A tyrosine sits on a helix at one side of this binding site, with leucines and polar residues for neighbors and a hydrophobic strand nearby. The target is a Bacillota homolog of stage 0 sporulation protein A, and the binder is a nanobody.

Target sequence: MADKILVVDDEKEIADLVALYLENENYQVFKYYNGMDALRCIEQEDLDLAILDIMLPDISGLTLCRKIREKYTQEHAAADEDVIVHSGLVLNARTHECFLNEKPLSLTPTEFSILLILCRSKGEVVSSEELFHQIWKDEYYSKNNNTITVHIRHLRAKMGDSFEHPKYIKTVWGCGYKIENDC

Starting nanobody: QVQLVESGGGSVQAGGSLRLSCAASGSTDSINLMAWFRQAPGKGREGVAVIGRNPRYADAVKGRFTISQDNAKNTLYLQMNSLKPEDTAMYYCAALVLIPFGGGLRLLLPKVYWGQGTQVTVSS

Folding the sequences together gives this model.
């Protein structure tokens, strides 16, 4: 029985290109141009792989990703996630790649690590000292205490995030930083 | 990042031939698929040919166009024979990169890189 692959992209030329490639390699392809049809497929089929666009016209690719994870978590009771998806933000911990609204962000390793730690903290506040410790594994030093603030400023600039009206990274005065839990 | 540069376009009489080239540079080892697309004036962009284990073609070009690849040079070609006025379009090279996400189910994000295009004009 051929491997079953879901392909979802509202840009028809892209979805068609991916499906044609996979069919030429003898895979069974389920191709859709919107999230609602893809959701039905996820519920009805036992899929081996999913190739999906995050920005879909009807429902968020985050919703599809969550449904996929919910359906298949029984096989991985304590599954470790290499990929974080949060309100248009996508991080791949294995490759250190980051996307915001399907556009790549060119992050330094430190900027990526900060973003990943905040996303994994599920809405809890993470102090500058804790961020420093997790990234460098060293004791927090006074000469390094401004390093996190500088990286946060650069990270916000790259994300188009606002200090005054933050969408992603919120400052909690006297405590640290957080990213609200999306789920 | 992948950069694509097309060349080989131009004007030709009906029945003539052209050979398009697409040079890929940058992170070319990450490319999963390459293809040719075209866009005629006032129309949407449509697939023309896809390179793979077995090349695939749009019905309108079957038997006239041949897609090929020189992996050593990271170059994709489109040999266009028996050209017709309806083949007049801007021709684009495309490269697909599948970006892996982890988890229990393999999850990939598609990213397509496009060239600037090369114009093909076929006179009747």
């Amino acid at each position: 029985m051929a491997d079953k692959i879901l392909v979802v992209d509202d840009e028809k030329e892209i979805a068609d290109l991916v499906a044609l490639y996979l069919e030429n390699e003898n895979y069974q392809v389920f191709k859709y141009y919107n999230g609602m049809d893809a959701l039905r497929c996820i519920e009805q089929e036992d899929l081996d792989l999913a190739i999906l666009d995050i920005m879909l016209p009807d429902i968020s690719g985050l919703t599809l990703c969550r449904k996929i994870r919910e359906k298949y978590t029984q096989e991985h009771a304590a599954a470790d996630e290499d990929v974080i998806v949060h309100s248009g933000l996508v991080l791949n911990a294995r490759t250190h790649e980051c996307f915001l609204n399907e556009k790549p962000l060119s992050l330094t390793p430190t900027e990526f690590s900060i973003l990943l730690i905040l996303c994994r903290s599920k809405g809890e506040v993470v102090s500058s000292e804790e961020l420093f410790h997790q990234i460098w594994k060293d004791e927090y030093y006074s000469k390094n205490n401004n390093t996190i603030t500088v990286h946060i400023r650069h990270l916000r600039a790259k994300m188009g995030d606002s200090f005054e009206h933050p969408k992603y990274i919120k400052t909690v005065w006297g405590c640290g930083y957080k990213i609200e839990n999306d789920c | 990042q992948v950069q694509l540069v097309e060349s080989g376009g131009g004007s030709v009489q009906a029945g003539g031939s052209l050979r398009l080239s697409c040079a890929a540079s940058g992170s070319t080892d990450s490319i999963n698929l390459m293809a040719w697309f075209r866009q005629a004036p006032g129309k949407g962009r449509e697939g023309v040919a896809v390179i793979g284990r077995n090349p695939r073609y749009a019905d309108a070009v079957k038997g006239r166009f041949t897609i090929s690849q020189d992996n050593a040079k990271n170059t994709l070609y489109l040999q266009m024979n028996s050209l017709k006025p309806e083949d007049t379009a801007m021709y684009y090279c495309a490269a697909l990169v599948l970006i892996p996400f982890g988890g229990g189910l393999r999850l990939l994000l598609p990213k397509v890189y496009w060239g600037q295009g090369t114009q093909v004009t076929v006179s009747s």

Numbering runs sequentially along each chain, without an antibody scheme. Every structure and outcome here is a computational prediction about the interface, and none is measured.

At the start, the binder's CDR1, CDR2 and framework meet the target helix carrying Y21. CDR3 runs along the target strand, pairing backbones with A50 and L52. Each variant is compared with the parent, the best design so far.

The first variant makes two CDR3 substitutions, L96E and L108Q. L96 rests on target V18, while L108 lies against target L49 and I51 and hydrogen bonds to the strand's backbone. It would seem that the pair lowers predicted affinity. No reliable pose emerges, plausibly because polar groups are costly to bury on these greasy surfaces.

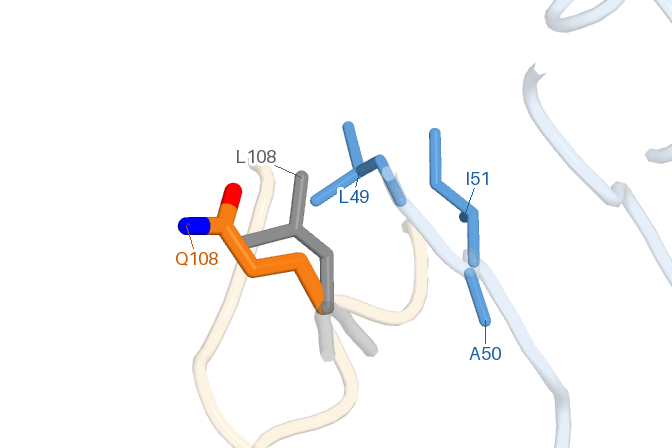
L108Q laid onto the parent's pose by target L49, A50 and I51, with the old side chain gray, the new one orange and target residues blue. Dashes in these pictures mark polar contacts in a single prediction; only those that persist from model to model count as bonds in the text.

Next come L105F and L109N, both in CDR3. L105 nestles among target D48, L49, I68 and Y72, and L109 contacts target I54 and V90. The variant is predicted to engage the target about as strongly as the parent, which stays. F105 only grazes D48 and L49, but N109 hydrogen bonds to the target's L52 backbone, and binder R106 reaches target L47 and Y72. Gains may offset losses.

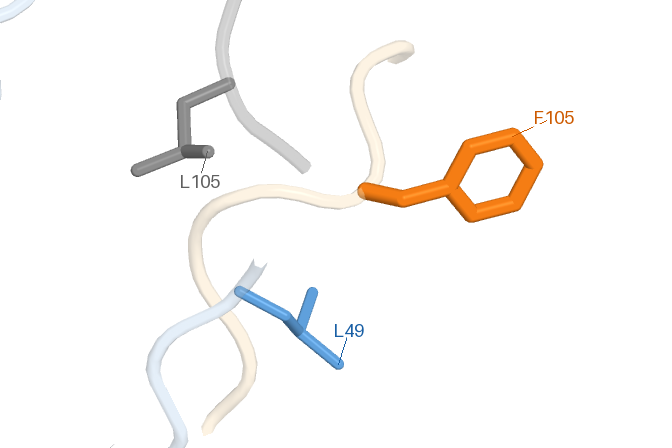
L105F near target L49, with the old binder laid onto the new pose.

N32L in CDR1 and G104H in CDR3 replace residues that just brush target Y21 and H76, respectively. The model says the interface weakens. The placement is uncertain, and such faint original contacts don't explain the result.

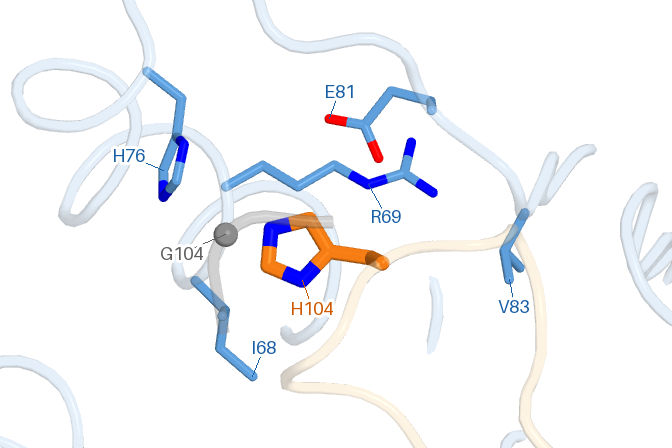
G104H laid onto the parent's pose near target I68, R69, H76, E81 and V83.

L96A and L109K replace the leucine on target V18 and the one on target I54 and V90. Predicted binding drops, with no dependable pose. Alanine may leave a gap, or lysine may bring charge into a hydrophobic spot.

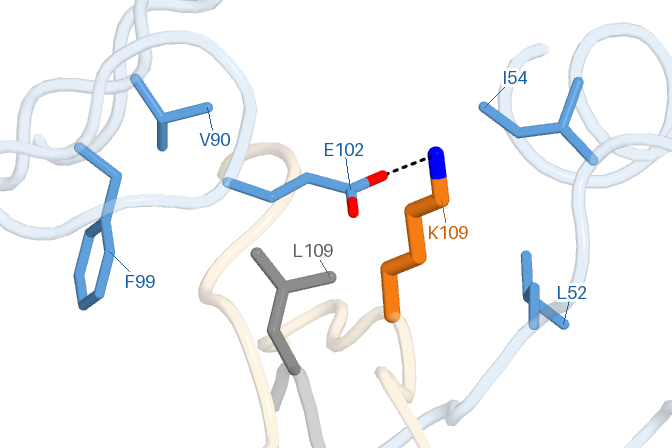
L109K with target L52, I54, V90, F99 and E102.

P100I and L107F both alter CDR3, where P100 makes a backbone hydrogen bond with target N92 and L107 sits against target A50 and I68. With both applied, contact with the target should weaken. The pose is unresolved; losing proline could loosen the loop, or the ring could be too bulky at 107.

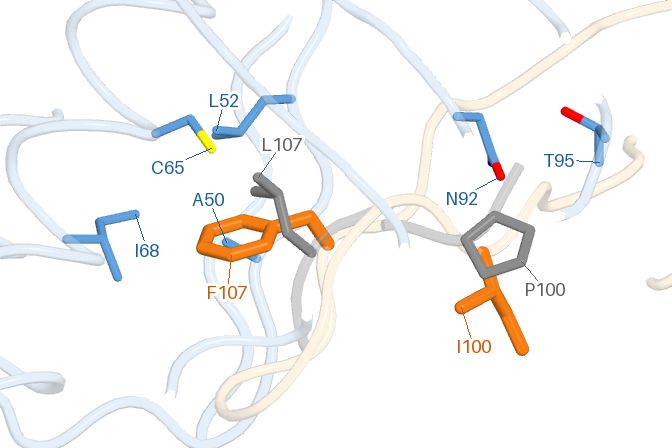
L107F and P100I with target A50, L52, C65, I68, N92 and T95.

F101L and L107I change the CDR3 ring touching target V83 and V90 and the leucine beside target A50 and I68. Predicted affinity seems to stay about where it was, so the parent remains. L101 keeps V83, and I107 meets target L52, C65 and I68. Both positions appear to accept aliphatic replacements.

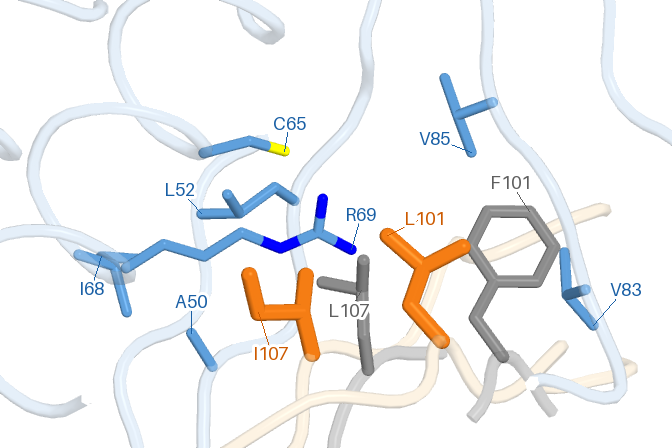
L107I and F101L with target A50, L52, C65, I68, R69, V83 and V85.

Another variant combines A35I, at a CDR1 residue that skims target L17, with L108V, at the leucine lying on target L49 and I51. It is predicted to engage less strongly and has no settled pose. Isoleucine may crowd the helix, or valine may fall short of leucine's reach.

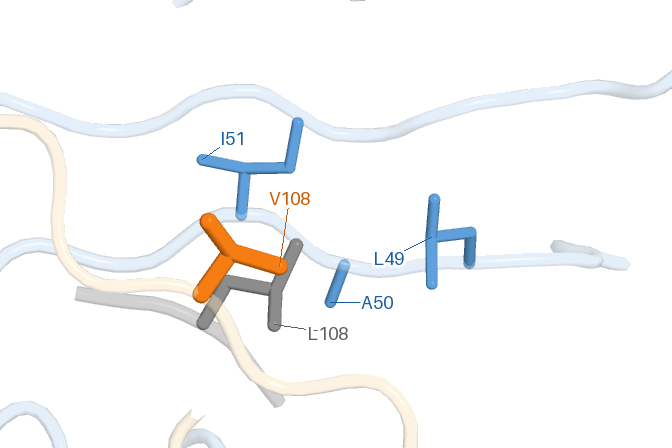
L108V with target L49, A50 and I51.

L33Y replaces a CDR1 leucine on target L17 and Y21, while F101D replaces the ring on target V83 and V90. The model says this weakens the interface, and it finds no convincing pose. A carboxylate among valines is a likely liability, though the larger tyrosine could also contribute.

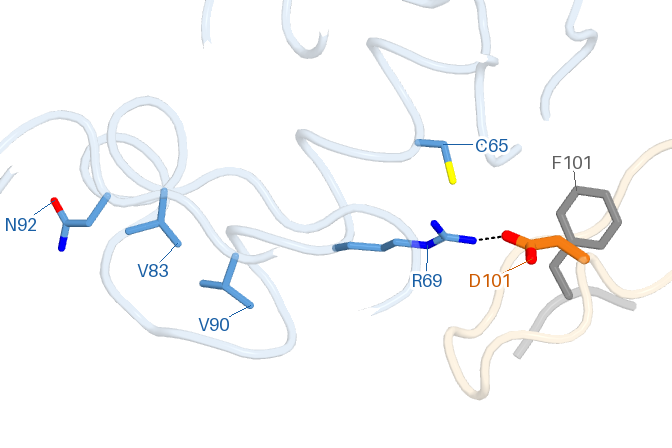
F101D with target C65, R69, V83, V90 and N92.

R56Q and A58V are in CDR2. R56 leans on target L20, and A58 has no consistent target contact. Predicted binding rises, and this becomes the parent. The pose shifts: Q56 lies against target Y21 and hydrogen bonds to N24, while V58 grazes L17 and L20. Binder V50 and R53 also gain contacts with Y21, although some earlier helix contacts disappear. A better seat around the tyrosine may explain the gain.

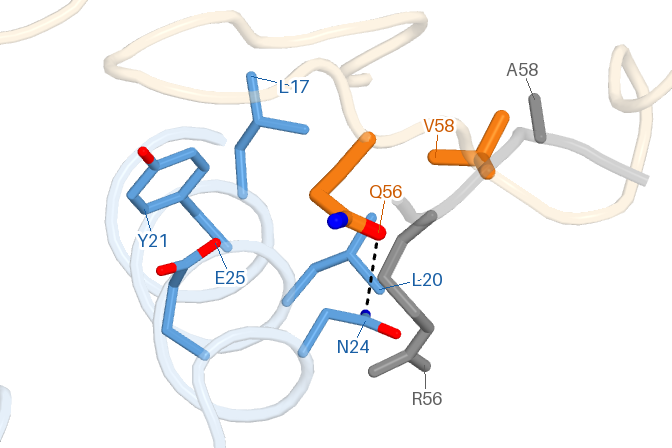
R56Q and A58V with target L17, L20, Y21, N24 and E25.

In this parent, L107 touches target C65 and I68, and L109 touches target D53 and I54. When L107V and L109S are applied, contact with the target should strengthen, and both carry forward. V107 fits against target A50, L52 and I68. S109 keeps I54 and hydrogen bonds to the L52 backbone, as asparagine did. Compact side chains probably suit this stretch of the strand.

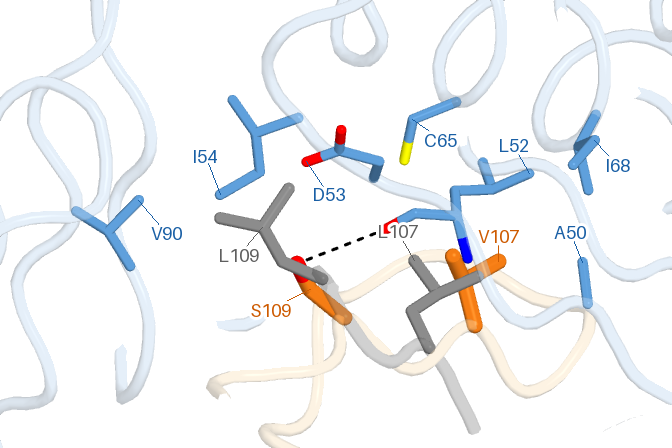
L107V and L109S with target A50, L52, D53, I54, C65, I68 and V90.

F101D is now paired with V107Y. F101 currently contacts target I54, L62, C65 and V85, and V107 sits by target A50, L52 and I68. It would seem that predicted affinity falls sharply. No trustworthy pose results. Both variants with aspartate at 101 have lost ground, as have both with a ring at 107, suggesting buried charge, crowding or both.

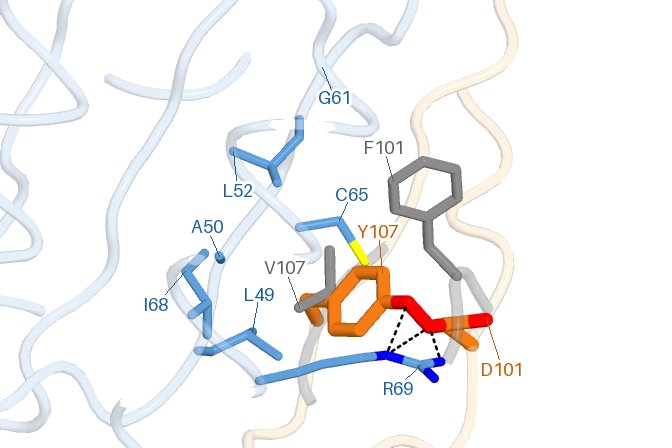
V107Y and F101D with target L49, A50, L52, G61, C65, I68 and R69.

L98F and F101L swap the side chains of two CDR3 positions: the leucine on target I51 and the ring among target I54, L62, C65 and V85. The variant is predicted to engage more strongly and becomes the parent. F98 spans target V18 and I51, while L101 retains only I54. That bridge between helix and strand is a plausible source of the gain, though neither substitution is tested alone.

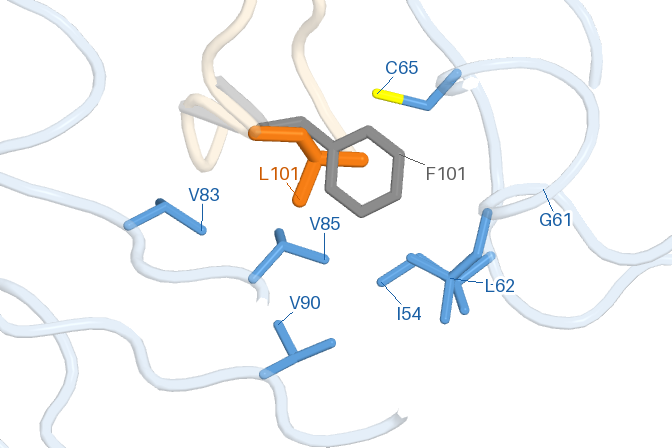
F101L with target I54, G61, L62, C65, V83, V85 and V90.

L101S and V112F change the CDR3 residues touching target I54 and I14, respectively. The model says the interface weakens greatly. S101 hardly reaches target C65. F112 still meets I14, but binder F37 loses I14 and F98 loses V18. Serine may leave a hydrophobic patch uncovered, while the new ring may displace its neighbors.

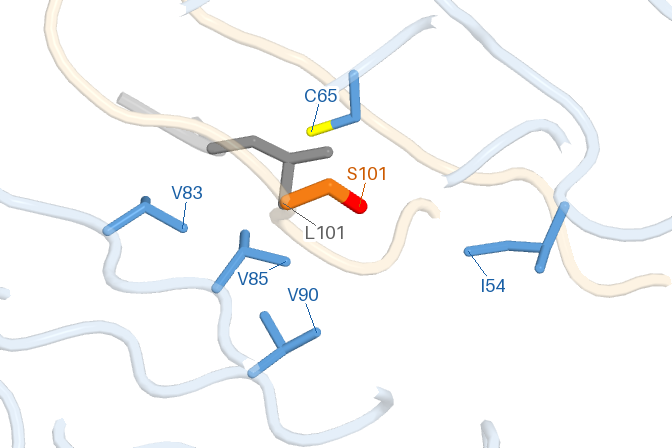
L101S with target I54, C65, V83, V85 and V90.

L33N and L105A replace the leucine on target Y21 and the one surrounded by target L47, D48, L49, I68 and Y72. Predicted binding drops steeply. The pose shifts, with A105 merely brushing L49. N33 keeps Y21 and binder N32 gains it, but V50 and R53 lose it. Lost bulk at 105 and the rearrangement around the tyrosine may both matter.

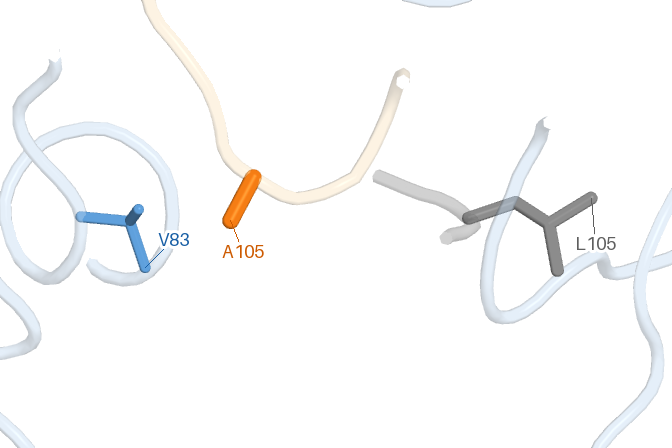
L105A and target V83, with the old binder laid onto the new pose.

V50T changes the CDR2 valine on target L17 and Y21, and L105S changes that same well-surrounded leucine. With both applied, contact should weaken. T50 keeps its partners, but S105 only skims L49, and binder R53 and N54 lose hydrogen bonds to target Y21 and E25. Since phenylalanine at 105 was tolerated with few contacts, alongside L109N, lost packing there may be only part of the reason.

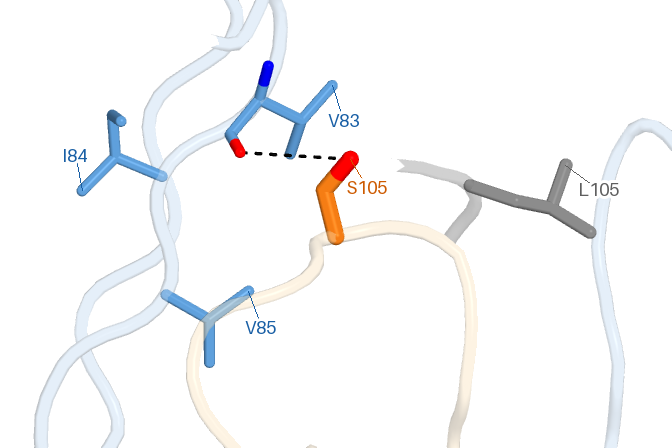
L105S and target V83, I84 and V85, with the old binder laid onto the new pose.

The best design carries R56Q, A58V, L98F, F101L, L107V and L109S. It is predicted to bind far better than the start, with a confidently modelled interface.

Final nanobody: QVQLVESGGGSVQAGGSLRLSCAASGSTDSINLMAWFRQAPGKGREGVAVIGRNPQYVDAVKGRFTISQDNAKNTLYLQMNSLKPEDTAMYYCAALVFIPLGGGLRVLSPKVYWGQGTQVTVSS

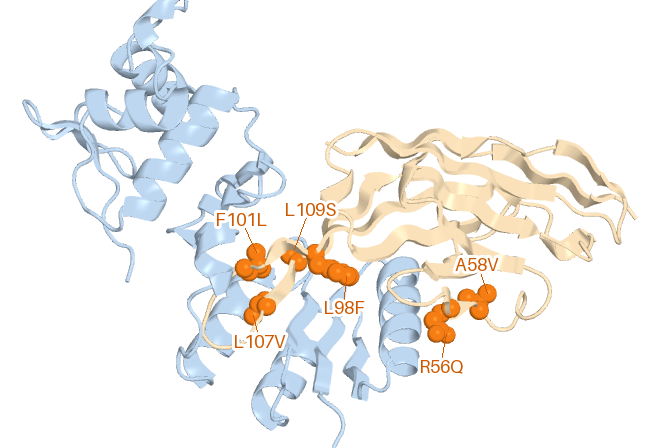
The final complex, with the target pale blue, the binder pale orange and side chains that differ from the start as orange spheres.

The predictions favor a binder that holds both helix and strand, though paired substitutions leave individual contributions uncertain. On the helix, they favor hydrophobic L33 and V50 against target Y21, with polar partners at the edges: Q56 for target N24, R53 and N54 for E25, and R45 for E13. F98 bridges target V18 and I51, and V112 covers I14.

Along the strand, they favor keeping the backbone pairing of binder R106 and L108, with leucine at 108, a compact aliphatic residue at 107 and a small hydrogen bonder at 109. Positions 101 and 105 appear to want substantial hydrophobic side chains. The changes to avoid are charge at 96, 101 or 109, rings at 107 or 112, and shrinking 101 or 105 to a stub.